Designing a nanobody against an ANR family transcriptional regulator

Target, an ANR family transcriptional regulator from Enterobacteriaceae (possibly one domain of it): MDWQSDKRDPATLWFSLSSRAAEHEQGKEWHIAALLWKEAAQYAKAHLNIEWANLRGDFCTLRANRLPKYNE

Starting nanobody binder, numbered sequentially along the chain: QLQLVESGGGLVQAGGSMRLSCAASRNIYLYYVGWHRQAPGKQRELVAKILVDTPDYADSVKGRFTISRDNTKNTVYLQMNSLKVEDTAVYYCAARPLETKRYYWGQGTQVTVSS

Structure prediction before any mutation:
């Protein structure tokens, strides 16, 4: 069973997911923000919003990967 | 592994209300979480889903059902109002992490609506 066959409000999902992604990005919760940006892009209609959300997701991914790890 | 445990099902008269709970064994903030139902002889259908704080509903339940979540309890709820005999089904909680397409399913809870 998948989620694709039901009616959706993509504009509502776009606004909700991108708003939460931005909040997590501001809080430097990079992994969470990256996932939310990438998911938000799936519901964006305008090409510029799709590109922007994917670029923010990529940026947050790079930041998450640069967090310090133990040196052992 | 994610474990999902549904509760709250039972028998209710048409026009009544019932609340289902889906307790997760770990944090599900970044999961799609939803309720599916399967009536005898019918295909399982998605009833409602929620991602973060945004719900979505099947047309057949809009205005009557409300999905919500409590992230501090790792629990998702389905509030069912104005129940109809047609809502009689086994209700399953399902969850899917954003990163993968792997679904985790509960065992299901029976909801029976009598006239």
């Amino acid at each position: 069973m998948d989620w694709q066959s039901d009616k959706r409000d993509p504009a509502t999902l776009w606004f909700s997911l991108s708003s939460r992604a931005a909040e997590h990005e501001q809080g430097k919760e990079w992994h969470i923000a990256a996932l939310l940006w990438k998911e938000a892009a799936q519901y964006a209609k305008a090409h510029l919003n799709i590109e922007w959300a994917n670029l923010r997701g990529d940026f947050c991914t790079l930041r998450a990967n640069r967090l310090p790890k133990y040196n052992e | 592994q994610l474990q999902l445990v549904e509760s709250g099902g039972g028998l209710v008269q048409a026009g009544g209300s019932m609340r289902l709970s889906c307790a997760a064994s770990r944090n599900i903030y970044l999961y799609y979480v939803g309720w599916h139902r399967q009536a005898p002889g019918k295909q399982r259908e998605l009833v409602a889903k929620i991602l973060v704080d945004t719900p979505d509903y099947a047309d057949s339940v809009k205005g009557r059902f409300t999905i919500s979540r409590d992230n501090t309890k790792n629990t998702v709820y389905l509030q069912m109002n104005s129940l109809k005999v047609e809502d009689t089904a086994v209700y399953y909680c399902a969850a899917r992490p954003l990163e993968t397409k792997r679904y985790y399913w509960g065992q299901g809870t029976q909801v029976t609506v009598s006239s």

All structures and binding effects described here are computed predictions, not measurements.

What does Y32W do in the binder's CDR1, where the tyrosine rests against target W3 and E39 and hydrogen-bonds to E39 and Y43?

Prediction: The variant is predicted to bind better than the start and becomes the baseline. Tryptophan keeps the contacts with target W3 and E39 and trades the Y43 hydrogen bond for packing. Among other changes, binder R96 gains a salt bridge to target E39. The larger ring probably fills this space more fully.

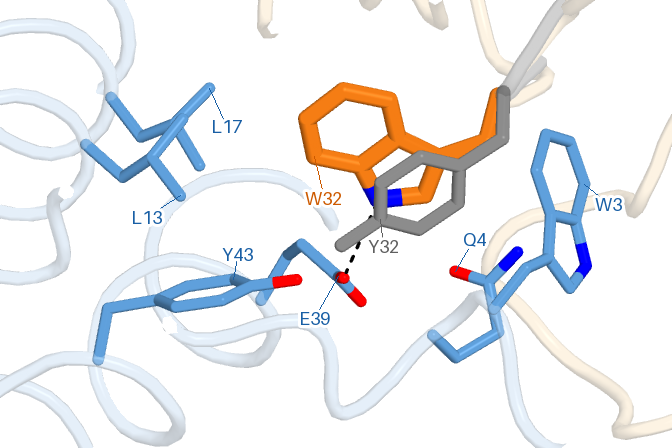
Y32W near target W3, E39 and Y43, with the old side chain gray, the new one orange and target residues blue. Throughout, dashed lines are the polar contacts of just the one model drawn; the text goes by what most predictions agree on, which may be fewer bonds.

Binder L51, in CDR2, lies against the target's helical residues L17 and L36. How does L51Y fare?

Prediction: It brings a large predicted loss, and leucine stays. No reliable binding arrangement emerges. The likely reason is that a long ring with a polar tip fits poorly against these leucines.

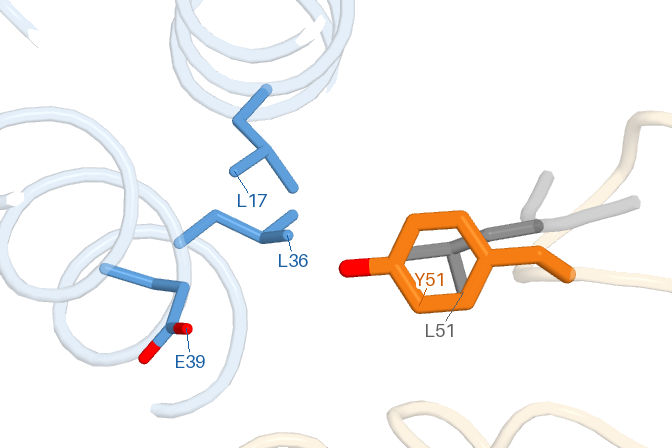
L51Y with target L17, L36 and E39.

What follows from D56K, which reverses the charge of a CDR2 residue touching target L13?

Prediction: The variant comes out behind in the prediction and is dropped. Lysine still touches target L13, and binder K49 gains a salt bridge to target D6, so the contacts do not explain the loss. Repulsion from nearby target R8 is one possibility.

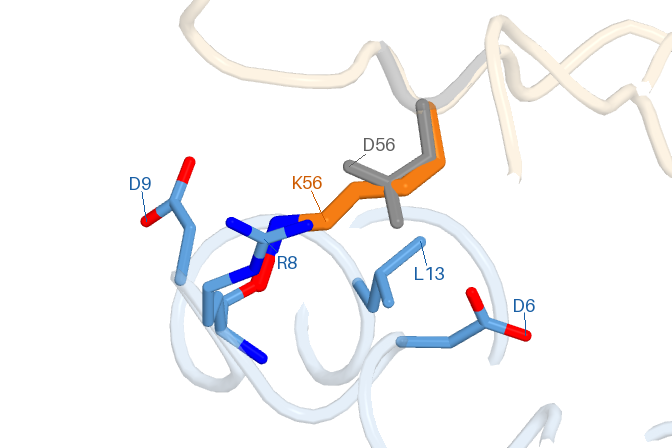
D56K with target D6, R8, D9 and L13.

In CDR3, binder E99 leans on target L35. What is the effect of E99V?

Prediction: Predicted binding is about the same, and the baseline keeps glutamate. Valine also meets target L35, while added contacts elsewhere, such as binder Y29 with target I32, bring no net benefit. The negative charge appears dispensable here.

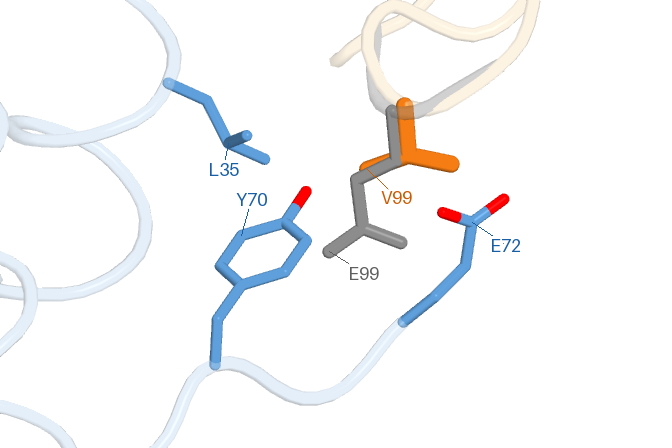
E99V with target L35, Y70 and E72.

Binder V52, in CDR2, sits against target R20 and L36. What happens with V52Y?

Prediction: It is predicted to bind worse and is not kept. Tyrosine retains both contacts and hydrogen-bonds to target H24, while binder Y29 loses its hold on that histidine. The ring may be too bulky for this spot, though the contacts alone do not settle the cause.

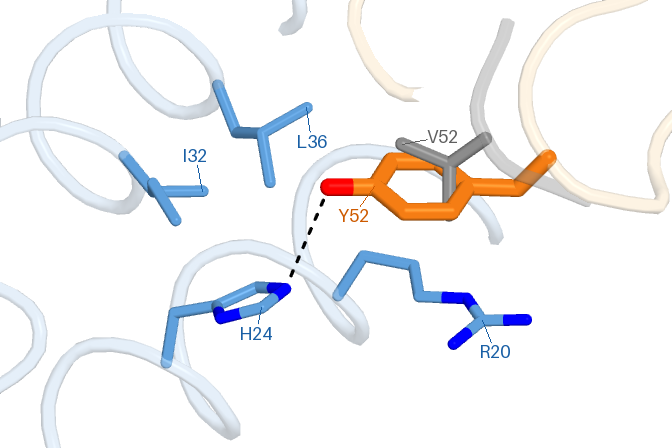
V52Y with target R20, H24, I32 and L36.

How does G34V+K49N compare with the baseline? Binder G34, in CDR1, only grazes target W3, while K49, in CDR2, lies against that tryptophan and hydrogen-bonds to its backbone.

Prediction: The pair gives a predicted loss and is set aside. The modelled complex is too uncertain to show new contacts. Valine might crowd target W3, or the shorter asparagine might fail to reach it, but the two effects cannot be separated.

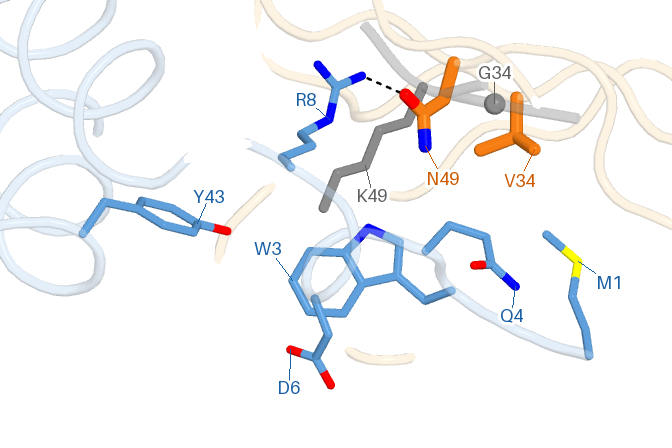
G34V+K49N with target W3, Q4, D6 and Y43.

Binder Y29, in CDR1, touches and hydrogen-bonds to target H24, and binder E99 contacts target L35. What does Y29F+E99D do?

Prediction: This variant falls behind in the prediction, leaving the baseline unchanged. The binder shifts, with its F29 against target I32 and its D99 lacking a stable partner. Binder W32 and L51 lose their packing with target Y43 and L17, respectively. Removing the hydroxyl, shortening the acid, or both may unsettle the fit.

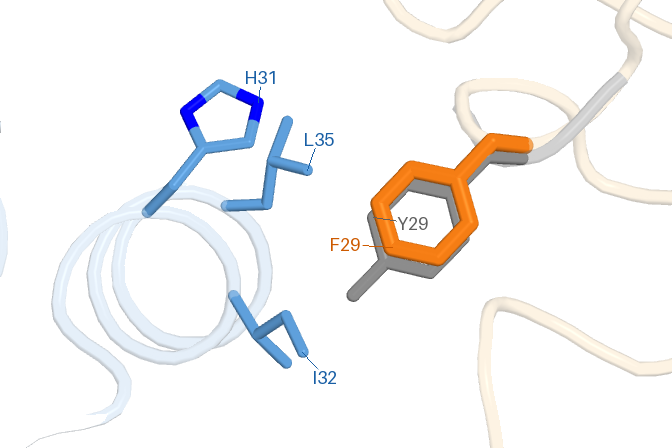
Y29F with target H31, I32 and L35, the old binder overlaid on the new pose.

What about D53T, at a CDR2 residue that forms a salt bridge with target R20?

Prediction: The result is a predicted loss, so aspartate remains. Threonine hydrogen-bonds to target R20, but a neutral hydroxyl is probably a poorer partner for arginine than a negative carboxylate.

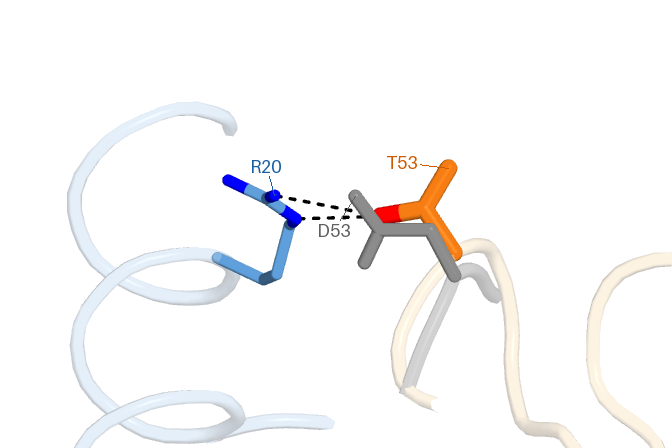
D53T with target R20.

In CDR2, binder V52 contacts target R20 and L36, while binder P55 just brushes target L13. Where does V52L+P55L stand?

Prediction: It comes out ahead in the prediction, and both replacements enter the baseline. Binder L52 rests on target L36, and binder L55 still hardly reaches target L13. Binder K49 gains a hydrogen bond to target Y43 and binder T54 meets target L17, although binder Y29 lets go of target H24. The loop may settle better against the target's leucines, but neither replacement can be credited alone.

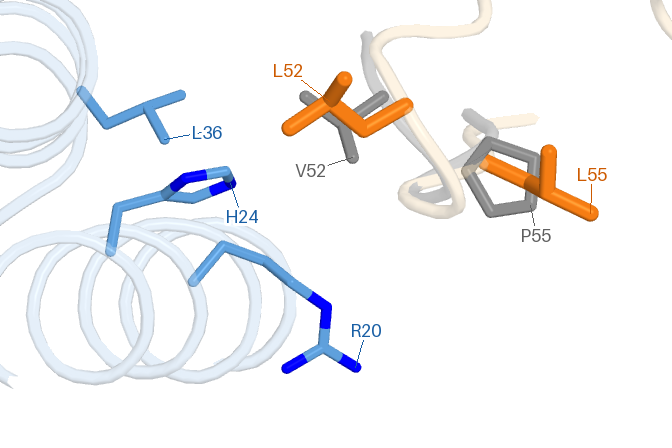
V52L+P55L with target R20, H24 and L36.

What does E99R+Y103T do to CDR3, where binder E99 touches target L35 and binder Y103 lies against target W3?

Prediction: The variant is predicted to bind far worse and is discarded. Binder R99 forms a salt bridge with target E39 and touches Q42 and Y43, while binder T103 contacts and hydrogen-bonds to target W3. The binder shifts, and its W32 loses both target L17 and the hydrogen bond to E39. Arginine may compete for that glutamate, though this pair does not isolate its effect.

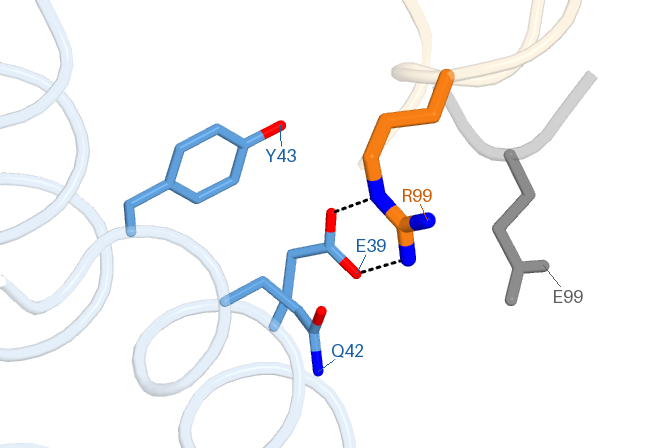
E99R with target E39, Q42 and Y43, the old binder overlaid on the new pose.

Binder W32 sits among target W3, L17 and Y43 and hydrogen-bonds to E39. Binder T54, in CDR2, touches target S16 and L17 and hydrogen-bonds to the serine. How does W32F+T54M fare?

Prediction: A large predicted loss follows, and the baseline stands. The binder cannot be placed with confidence. Phenylalanine lacks the ring NH of tryptophan and methionine lacks the hydroxyl of threonine, so lost hydrogen bonds at either site could contribute.

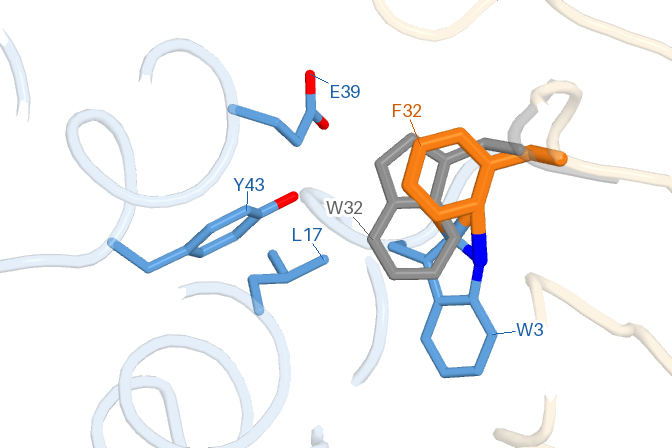
W32F with target W3, L17, E39 and Y43.

What if the only replacement is T54N, at that same threonine beside target S16 and L17?

Prediction: It is predicted to bind worse, and threonine is retained. Asparagine keeps a hydrogen bond to target S16 but packs against L13 instead of S16 and L17. Binder W32 also loses target L17, though binder Y29 gains hydrogen bonds elsewhere. Threonine's compact, branched shape seems to matter along with its hydroxyl.

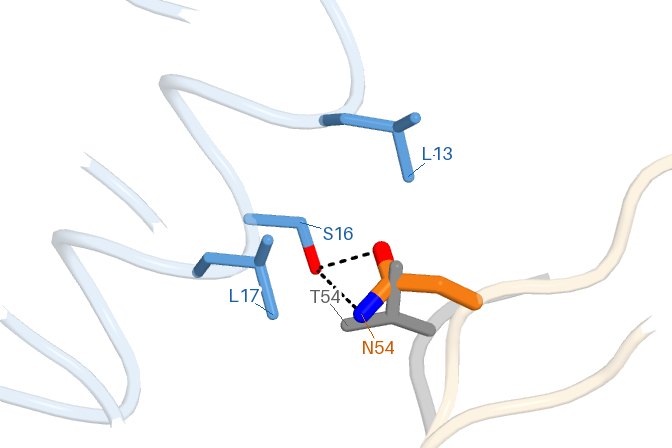
T54N with target L13, S16 and L17.

Binder Y57, in CDR2, makes only glancing contact with target R8. What comes of Y57F?

Prediction: The variant is about level in the prediction and is not adopted. Phenylalanine has no consistent contact with the target, and the hydroxyl probably contributes little at this edge.

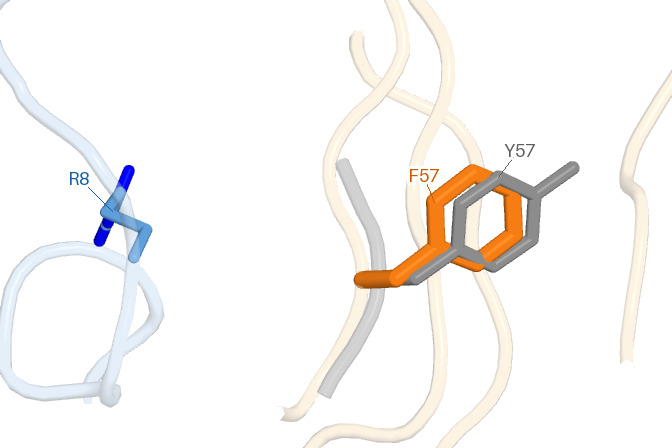
Y57F with target R8.

Its CDR2 neighbor A58 also scarcely reaches target R8. What does A58D change?

Prediction: Predicted binding hardly moves, so alanine stays. Aspartate lies against target R8 and forms a salt bridge with it, and binder L46 now touches that arginine too. The new charge pair may only repay the cost of shedding water from both partners.

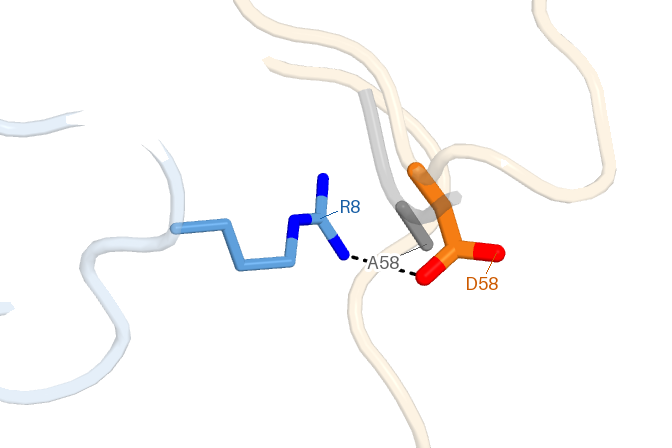
A58D with target R8.

In the current baseline, binder L51 rests on target L17. How does L51W compare?

Prediction: It comes out far behind in the prediction and is not carried forward. As with tyrosine here, no dependable complex is obtained. Together, the two variants suggest a space that accepts leucine but not a large aromatic ring.

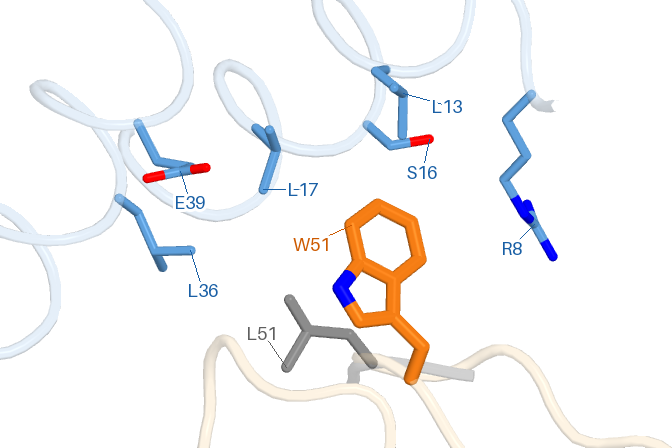
L51W with target L13, S16, L17, L36 and E39.

What is the effect of Y103D, at the CDR3 tyrosine that lies against target W3?

Prediction: It gives a large predicted gain and joins the baseline. Aspartate keeps contact with target W3 and adds a hydrogen bond to it. Binder K49 gains a hydrogen bond to the target's W3 backbone and binder Y29 regains one to target H24, while binder R96 loses its salt bridge to target E39. A small, charged acceptor may help seat the target's N-terminal loop. Threonine also makes a bond to W3 in E99R+Y103T, so that bond alone does not ensure a gain.

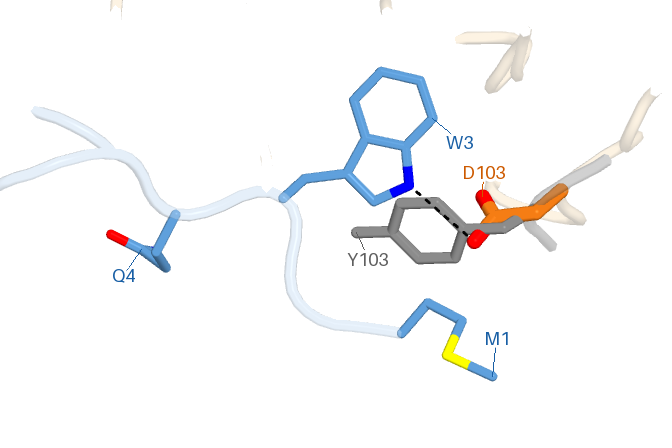
Y103D with target M1, W3 and Q4.

The best design overall is Y32W+V52L+P55L+Y103D. It is predicted to bind far better than the start, and its interface is modelled with confidence.

Final nanobody: QLQLVESGGGLVQAGGSMRLSCAASRNIYLYWVGWHRQAPGKQRELVAKILLDTLDYADSVKGRFTISRDNTKNTVYLQMNSLKVEDTAVYYCAARPLETKRDYWGQGTQVTVSS

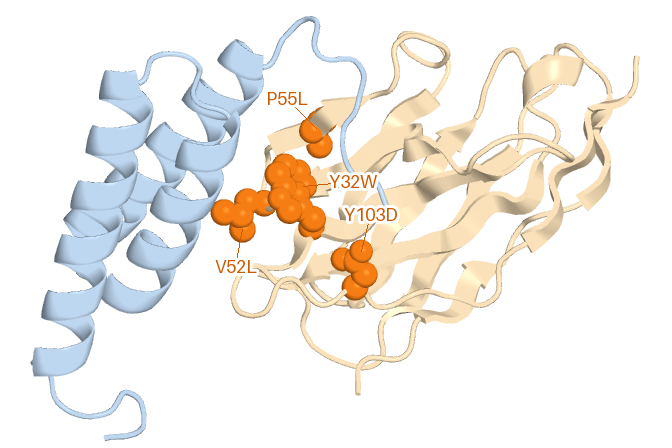
The final complex, with the target pale blue, the binder pale orange and side chains that differ from the start as orange spheres.

The predictions favor a binder that surrounds W3 in the target's N-terminal loop while covering the neighboring helical surface. Binder W32 links the two, packing against target W3, L17 and Y43 and hydrogen-bonding to E39, so a large ring with a donor suits that position. Aspartate is favored at binder position 103, and the binder's H36, L46, K49, A94 and R96 complete the surroundings of target W3.

On the helical surface, the predictions favor aliphatic side chains at binder positions 51 and 52, facing target L17 and L36, with L52 supported only in combination with L55. They also favor an acid at binder position 53 for target R20 and threonine at 54 for target S16 and L17. Binder positions 57, 58 and 99 each tolerate the single replacement tried.

In the binder, the predictions argue against large aromatics at 51, tyrosine at 52, neutral threonine at 53, asparagine at 54 and lysine at 56. They also disfavor G34V+K49N, Y29F+E99D and, more strongly, E99R+Y103T and W32F+T54M, each of which either shifts the binder or leaves its placement uncertain.